A nanobody against a nuclear transport factor 2 family protein

A lone tryptophan lies on a strand next to the terminal aspartate of the target, a nuclear transport factor 2 family protein from Actinomycetes. The binder is a nanobody of 116 residues. Every structure and outcome here comes from computation, and none from an assay.

The target sequence is: MTTTTAIDPTALVTAIQNRDSSALAASYAPDAVISIVDHDHPPASPQVLSGRAEIEAYYRDVCGRNLDHAVPTIVSTDTVLAFEQNCRYPDGVTVTCVTVASVFDGLITRQTIVQAWD

The starting binder is: QVQLVESGGGLVQPRGSLRLSCAASGFTVRYSRMSWYRQAPGKEREMVSTIFGSRGRTNYSDSVKGRFTISRDNAKNTVYLHMNSLKPEDTAVYYCNAESPIGSPWGQGTQVTVSS

This is the structural model for those sequences.
Amino acid sequence: MTTTTAIDPTALVTAIQNRDSSALAASYAPDAVISIVDHDHPPASPQVLSGRAEIEAYYRDVCGRNLDHAVPTIVSTDTVLAFEQNCRYPDGVTVTCVTVASVFDGLITRQTIVQAWD
Amino acid sequence: QVQLVESGGGLVQPRGSLRLSCAASGFTVRYSRMSWYRQAPGKEREMVSTIFGSRGRTNYSDSVKGRFTISRDNAKNTVYLHMNSLKPEDTAVYYCNAESPIGSPWGQGTQVTVSS
């Protein structure tokens, strides 16, 4: 019996690069919470996505966009997931995202995303 | 709630000019990819122009390049499409779209009709 349940970084990067919203949503616990900090949502008032349904809707939107995604840096342990993601529109607009997330039993439970748009 | 409201459409003579406006609320246009699309009767919606990034870089479809100019006023949180040298082929409903950190809203559209 194994109790080691880190998220597979190769599988996650593949899901990101293939814009696979179902695979991405499946990486989250049913009651997971994502907090997004960006230019319109400062640290005191982040955008909050609560539960898998809201998280799935978020990824369905993002994955439906005409963006290329790259993940130059990723670290995955039994309890922590962290990665940098660079997203590029065909016309050259770039978005940099940095994620730090808590992992339990192979699923993301809490995640902070910081985004900067070109 | 995020919202986009287009205005400025109308009837115009060939070779005429028109300015469309897209007022945004609930997010900041400066930090979003803002686009104009159009849809003529019986045709698919097509991209017209995009403005993006802190420096306001722009792109245009080949069919409008040199005739249309996209711009934005960050203080008013509004994007414009300046249309010059209008042709009957430019007749369409024009839609504003954003791809923002919190969603990808569309406006209701504004009709532009270029008489033939």
């Amino acid at each position: 019996m194994t109790t080691t349940t880190a998220i597979d970084p190769t599988a996650l990067v593949t899901a990101i690069q293939n814009r696979d919203s179902s695979a991405l949503a499946a990486s989250y616990a049913p009651d997971a919470v994502i907090s997004i900090v960006d230019h319109d949502h400062p640290p005191a008032s982040p955008q909050v996505l609560s539960g898998r349904a809201e998280i799935e809707a978020y990824y369905r939107d993002v994955c439906g966009r005409n963006l290329d995604h790259a993940v130059p840096t990723i670290v995955s342990t039994d309890t922590v997931l962290a990665f940098e993601q660079n997203c590029r529109y065909p016309d050259g607009v770039t978005v940099t995202c940095v994620t730090v997330a808590s992992v339990f039993d192979g699923l993301i439970t809490r995640q902070t995303i910081v985004q900067a748009w070109d | 709630q995020v919202q986009l409201v287009e205005s400025g459409g109308g009837l115009v003579q060939p070779r005429g000019s028109l300015r469309l406006s897209c007022a945004a609320s609930g997010f900041t246009v400066r930090y979003s990819r803002m686009s104009w699309y159009r849809q003529a009767p019986g045709k698919e919606r097509e991209m017209v122009s995009t403005i993006f990034g802190s420096r306001g870089r722009t792109n245009y479809s080949d069919s409008v390049k040199g005739r249309f100019t996209i711009s934005r006023d960050n203080a008013k949180n509004t994007v414009y499409l300046h249309m010059n040298s209008l042709k009957p082929e430019d007749t369409a409903v024009y839609y504003c779209n954003a791809e923002s950190p919190i969603g990808s809203p569309w406006g209701q559209g504004t009709q532009v009709t270029v008489s033939s």

Numbering runs sequentially along each chain, without an antibody scheme. All mutations are in the binder, and each trial modifies and is compared with the incumbent, the best design so far.

The first trial is I102->T, and in this variant predicted recognition of the target is far better. The starting binder has no reliable placement on the target, whereas T102, in CDR3, now rests against the target's H41. Threonine keeps the branching of isoleucine but is smaller and polar, which plausibly suits a histidine neighbor. The variant becomes the incumbent.

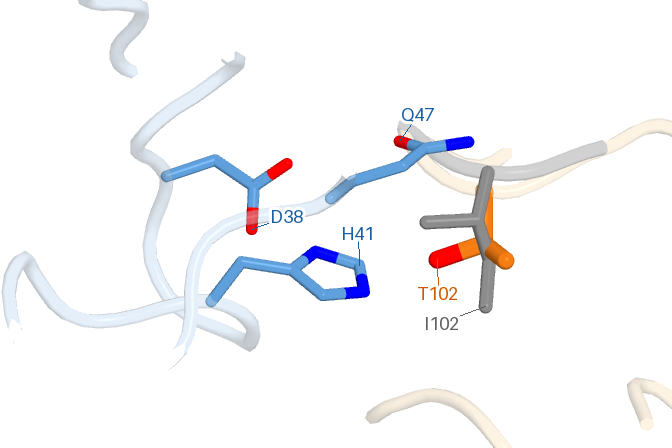
I102->T near the target's D38, H41 and Q47, with the old side chain gray, the new one orange and target residues blue. Here and below, any dashes link polar atoms that lie close in one sampled model; the text counts only contacts that most of the models share.

If the binder is given Y31->P, it is predicted to bind much worse. Y31, in CDR1, lies against the target's H39, but the proline variant docks differently, with P31 against the target's R65 and Y89. Losing the aromatic ring and restricting the backbone may both unsettle the earlier arrangement. The incumbent stays.

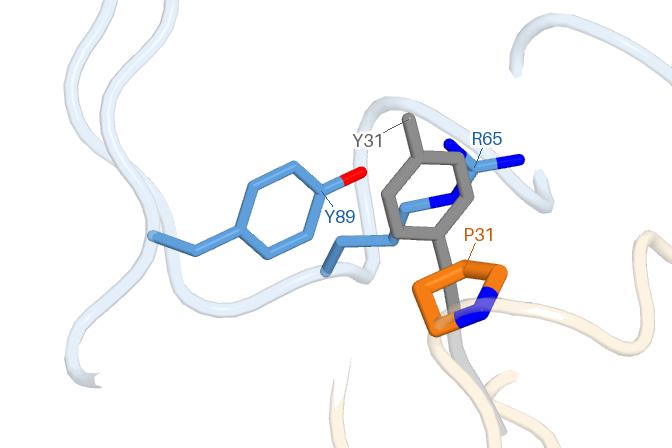
Y31->P near the target's R65 and Y89, with the old binder laid onto the new pose.

Assuming the binder acquires T28->A/Y31->L, the modelled complex is far less stable. T28, in CDR1, hydrogen-bonds to the target's D40 through both backbone and side chain, and alanine lacks its hydroxyl. Leucine replaces the ring that meets the target's H39. No dependable pose remains, and the blame cannot be divided. The pair is dropped.

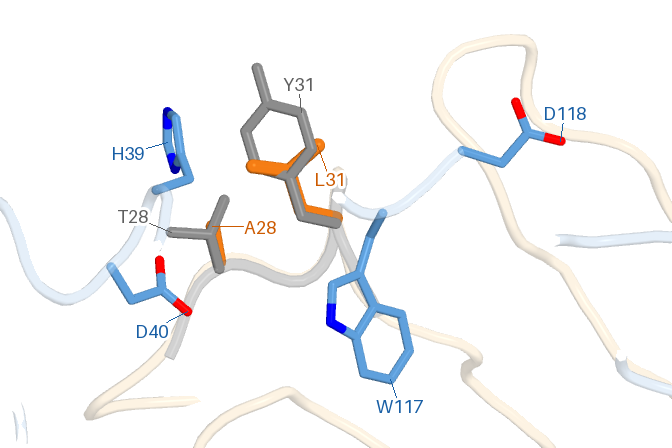
T28->A/Y31->L near the target's H39, D40, W117 and D118.

The E99->Y/T102->S form is predicted to grip the target far less tightly. E99, in CDR3, lies against the target's R65 and Y89 and hydrogen-bonds to the latter. Tyrosine removes a charge that complements the arginine, while serine removes a methyl group beside the target's H41. Either could explain why the binder no longer docks reliably, and neither is kept.

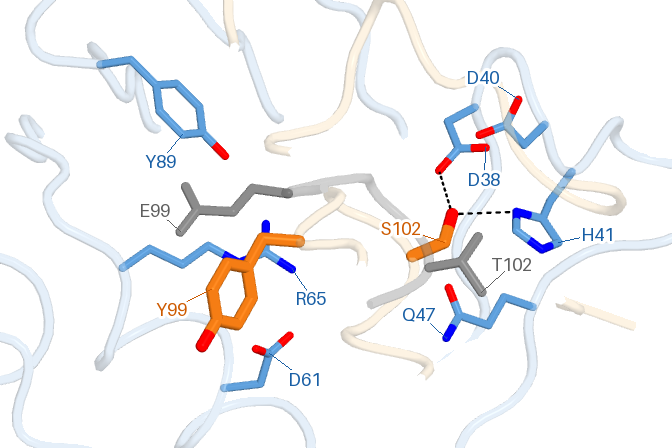
E99->Y/T102->S near the target's D38, D40, H41, Q47, D61, R65 and Y89.

The R57->H variant is expected to associate about as readily as the incumbent. R57, in CDR2, only grazes the target's D91 and G92, and the shorter histidine makes no persistent contact. There seems little to lose here at this stage. Arginine stays.

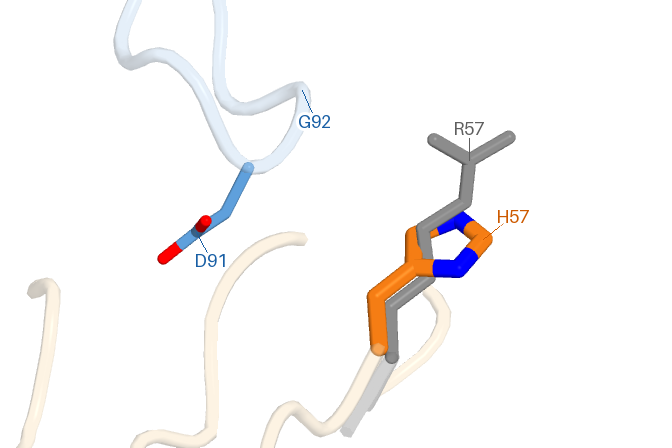
R57->H near the target's D91 and G92.

In the Y31->S variant, computed recognition is poorer. Serine still meets the target's H39, and the binder's R57 gains a hydrogen bond to the backbone of the target's D91. Serine offers much less surface than a ring, which may matter more than that gain. The mutation is discarded.

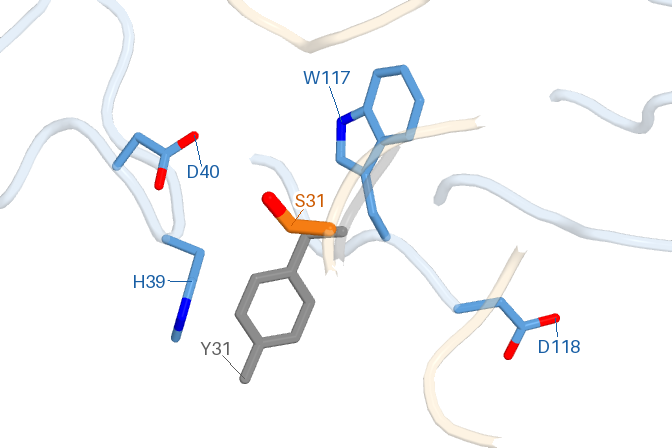
Y31->S near the target's H39, D40, W117 and D118.

Given Y31->V/G53->A, the binder is predicted to bind worse. Valine keeps the contact with the target's H39. In CDR2, G53 brushes the target's V93 and D118, and alanine brushes W117 and D118 instead. These modest changes do not single out a cause, and the incumbent stands.

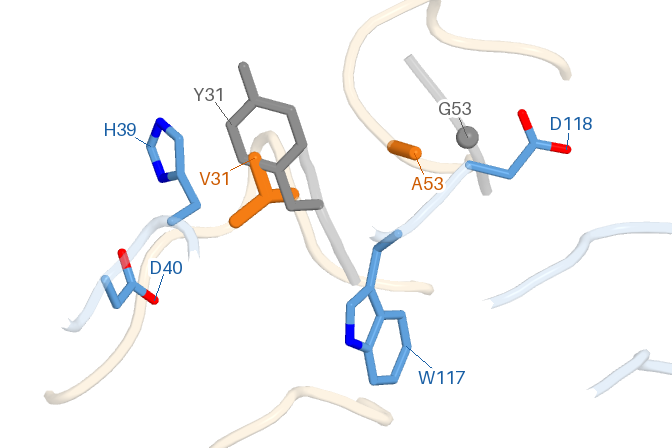
Y31->V/G53->A near the target's H39, D40, W117 and D118.

With R33->V/T102->Q, the complex is predicted to be far less stable. R33, in CDR1, leans on the target's Y89 and forms a salt bridge with its D91, which valine cannot do. Glutamine puts a longer, flexible side chain where threonine meets the target's H41. The pose becomes uncertain, through either change or both, and the pair is set aside.

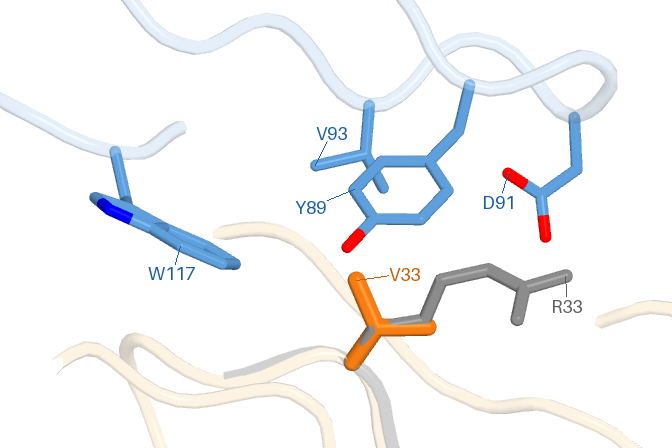
R33->V near the target's Y89, D91, V93 and W117, with the variant laid onto the earlier design's pose.

The Y31->P/S54->R form is predicted to grip the target far more tightly. This time P31 stays against the target's H39. In CDR2, R54 retains the backbone-to-backbone hydrogen bond that serine makes with the target's D118, packs against that residue, and hydrogen-bonds to the backbone of the target's W117. A long, positive side chain should suit this acidic chain end.

Elsewhere, the binder's T28 and P101 gain packing on the target's D40 and H39 respectively, and R57 bonds to the backbone of the target's D91, while E99 loses its packing on the target's Y89. Since Y31->P alone fares badly on the same incumbent, R54 appears to hold the binder in a pose where proline fits, although it is never tested alone. Both mutations are carried forward.

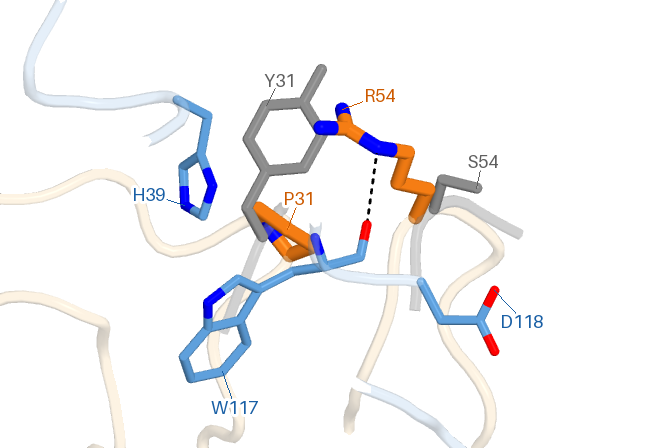
Y31->P/S54->R near the target's H39, W117 and D118.

The P31->T variant is predicted to associate far less readily. Threonine keeps the packing on the target's H39 and adds a hydrogen bond to it, and the binder's E99 again packs on the target's Y89. However, T28 loses its packing on the target's D40, F52 its packing on the target's Y89, and R54 its backbone bond with the target's D118. With R54 present, proline's rigidity may help keep these contacts aligned, and P31 is retained.

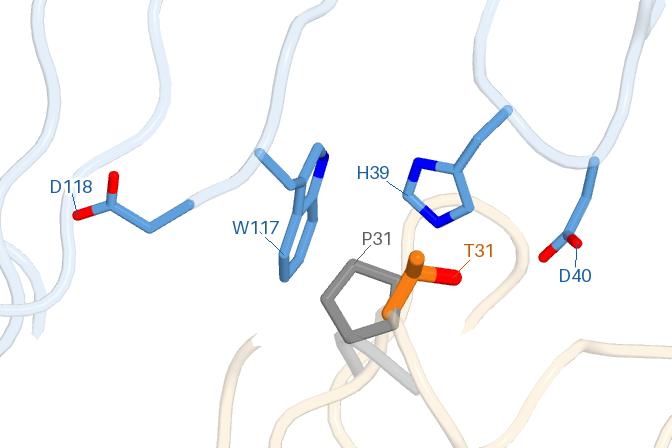
P31->T near the target's H39, D40, W117 and D118.

In the P101->T variant, predicted recognition is better. Proline, in CDR3, packs against the target's D38, H39 and W117, and threonine keeps D38 and W117 while giving up H39. The contacts alone do not explain the gain, though a freer backbone or a hydroxyl near the aspartate may help. This variant is the new incumbent.

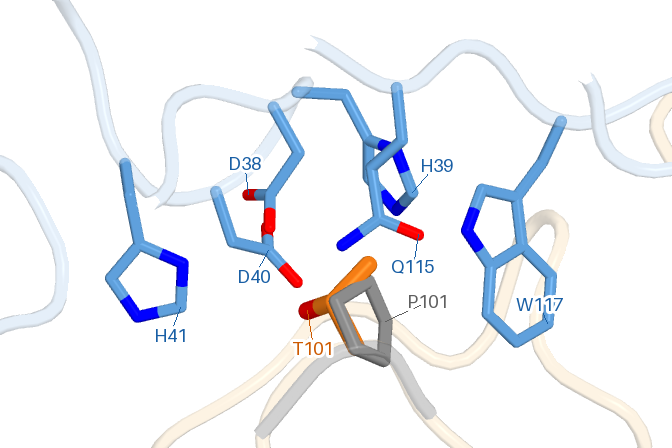
P101->T near the target's D38, H39, D40, H41, Q115 and W117.

If the binder receives F52->Y, it is expected to bind about as well. F52, in CDR2, lies against the target's Y89, V93 and W117. Tyrosine keeps the first two but trades W117 for packing and a hydrogen bond with the target's D91, to which the binder's R57 also gains a salt bridge. The gains seem to offset the loss, and phenylalanine stays.

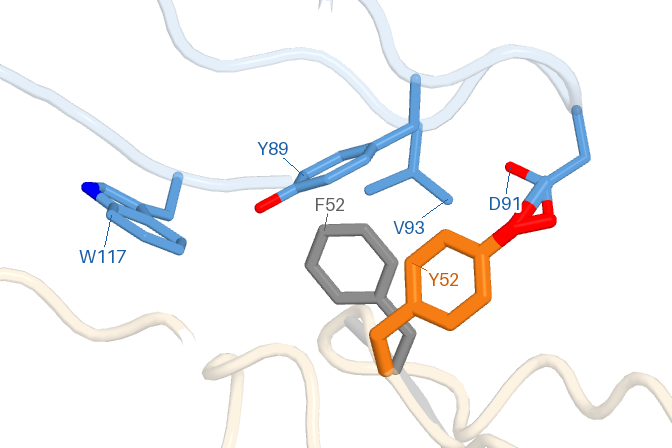
F52->Y near the target's Y89, D91, V93 and W117.

Assuming N59->Y/G103->Y, the computed complex is far less stable. In CDR2, tyrosine turns N59's hydrogen bond with the target's D91 into simple packing. In CDR3, G103 only skims the target's D61 and R65, whereas Y103 hydrogen-bonds to the target's Q47 and, through its backbone, to R65. The binder's F52 and T102 gain packing on the target's D91 and Y58 respectively, and T101 bonds to the target's D38. The lost asparagine bond or strain from either ring might outweigh these additions. Neither mutation is kept.

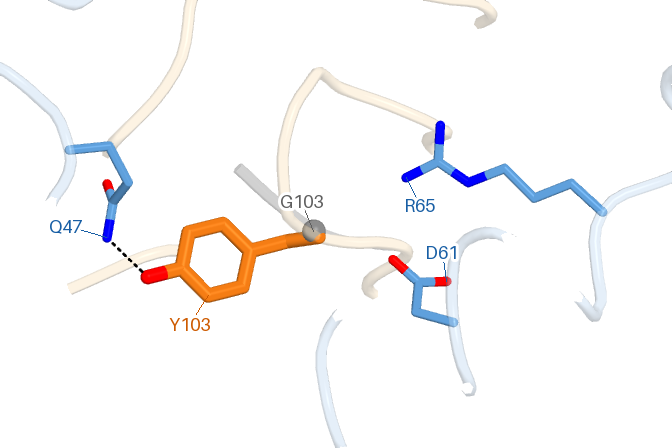
G103->Y near the target's Q47, D61 and R65.

The G53->W form is expected to grip far less tightly. Glycine makes only a glancing contact with the target's D118, and with tryptophan the binder has no trustworthy pose. There is probably little room beside R54, a reading consistent with the earlier alanine variant. Glycine stays.

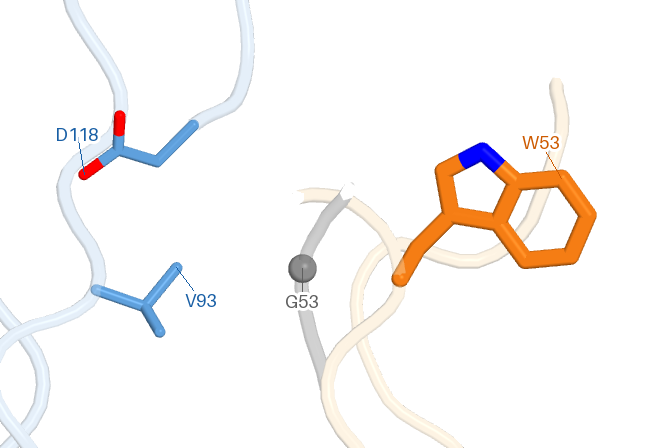
G53->W near the target's V93 and D118, with the variant laid onto the earlier design's pose.

The T101->V variant associates far less readily in the prediction. T101 sits against the target's D38 and W117, and valine, nearly the same shape, leaves the binder without a settled placement. This points to the hydroxyl, perhaps because a methyl is unwelcome beside the aspartate. Proline is also nonpolar yet docks, so shape presumably matters too. Threonine is retained.

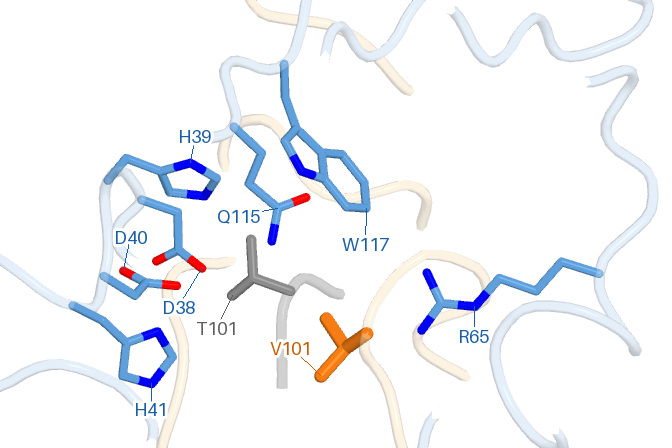
T101->V near the target's D38, H39, D40, H41, R65, Q115 and W117, with the variant laid onto the earlier design's pose.

In the R33->F variant, modelled recognition is far poorer. In this incumbent R33 packs on the target's Y89 without the earlier salt bridge, yet phenylalanine yields no convincing pose. As the valine variant also hints, a flexible, positive side chain may suit the neighborhood of the target's D91 better than a hydrophobic one. Arginine remains.

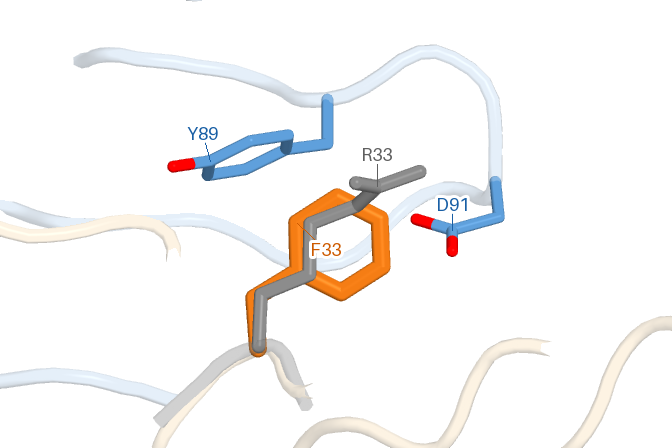
R33->F near the target's Y89 and D91, with the variant laid onto the earlier design's pose.

Given R30->V, the binder is predicted to bind much as before. Both side chains at this CDR1 position make only marginal contact with the target's H39, suggesting a peripheral role. The binder's F52 gains packing on the target's D91, to no evident benefit, and the incumbent is unchanged.

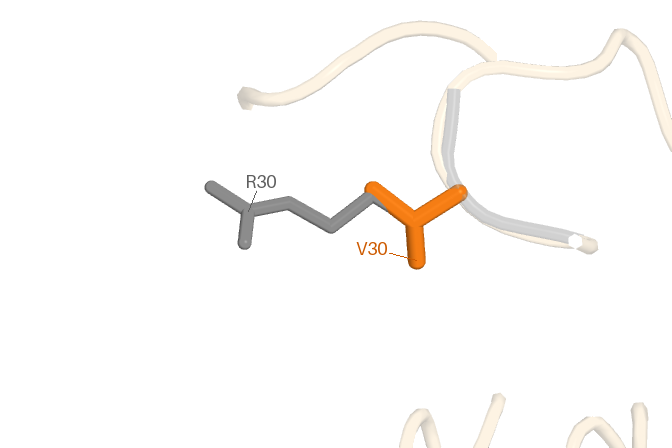
R30->V, with no target residue close enough to be drawn.

The best design carries Y31->P/S54->R/P101->T/I102->T. It has a confidently modelled interface and is predicted to bind far better than the start.

Its sequence is: QVQLVESGGGLVQPRGSLRLSCAASGFTVRPSRMSWYRQAPGKEREMVSTIFGRRGRTNYSDSVKGRFTISRDNAKNTVYLHMNSLKPEDTAVYYCNAESTTGSPWGQGTQVTVSS

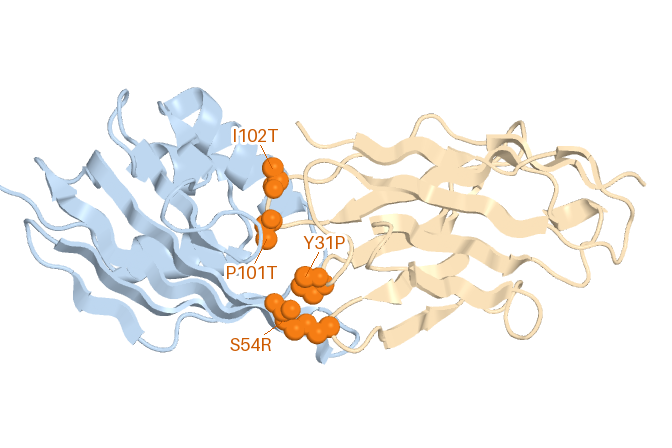
The whole final complex, with the target pale blue, the binder pale orange and the side chains that differ from the start as orange spheres.

The predictions favor compact binder residues along the target's D38 to H41 stretch: T28 bonding to D40, T101 against D38 and W117, and T102 against H41. They favor P31 against the target's H39 and W117 when it is paired with R54, which holds the terminal D118. The target's Y89, V93 and W117 take an aromatic ring at binder position 52, with R33 also on Y89. Polar partners complete the interface. The binder's N59 and the replaceable R57 bond to the target's D91, E99 meets the target's R65 and Y89, the S100 backbone bonds to R65, and S104 bonds to the target's D61 and R65.

The predictions disfavor bulk at binder position 53, hydrophobic replacements for R33, valine at 101, isoleucine at 102, and proline at 31 without R54. They also give no reason to pursue hydrogen bonds for their own sake, since a new one can come at the cost of contacts elsewhere.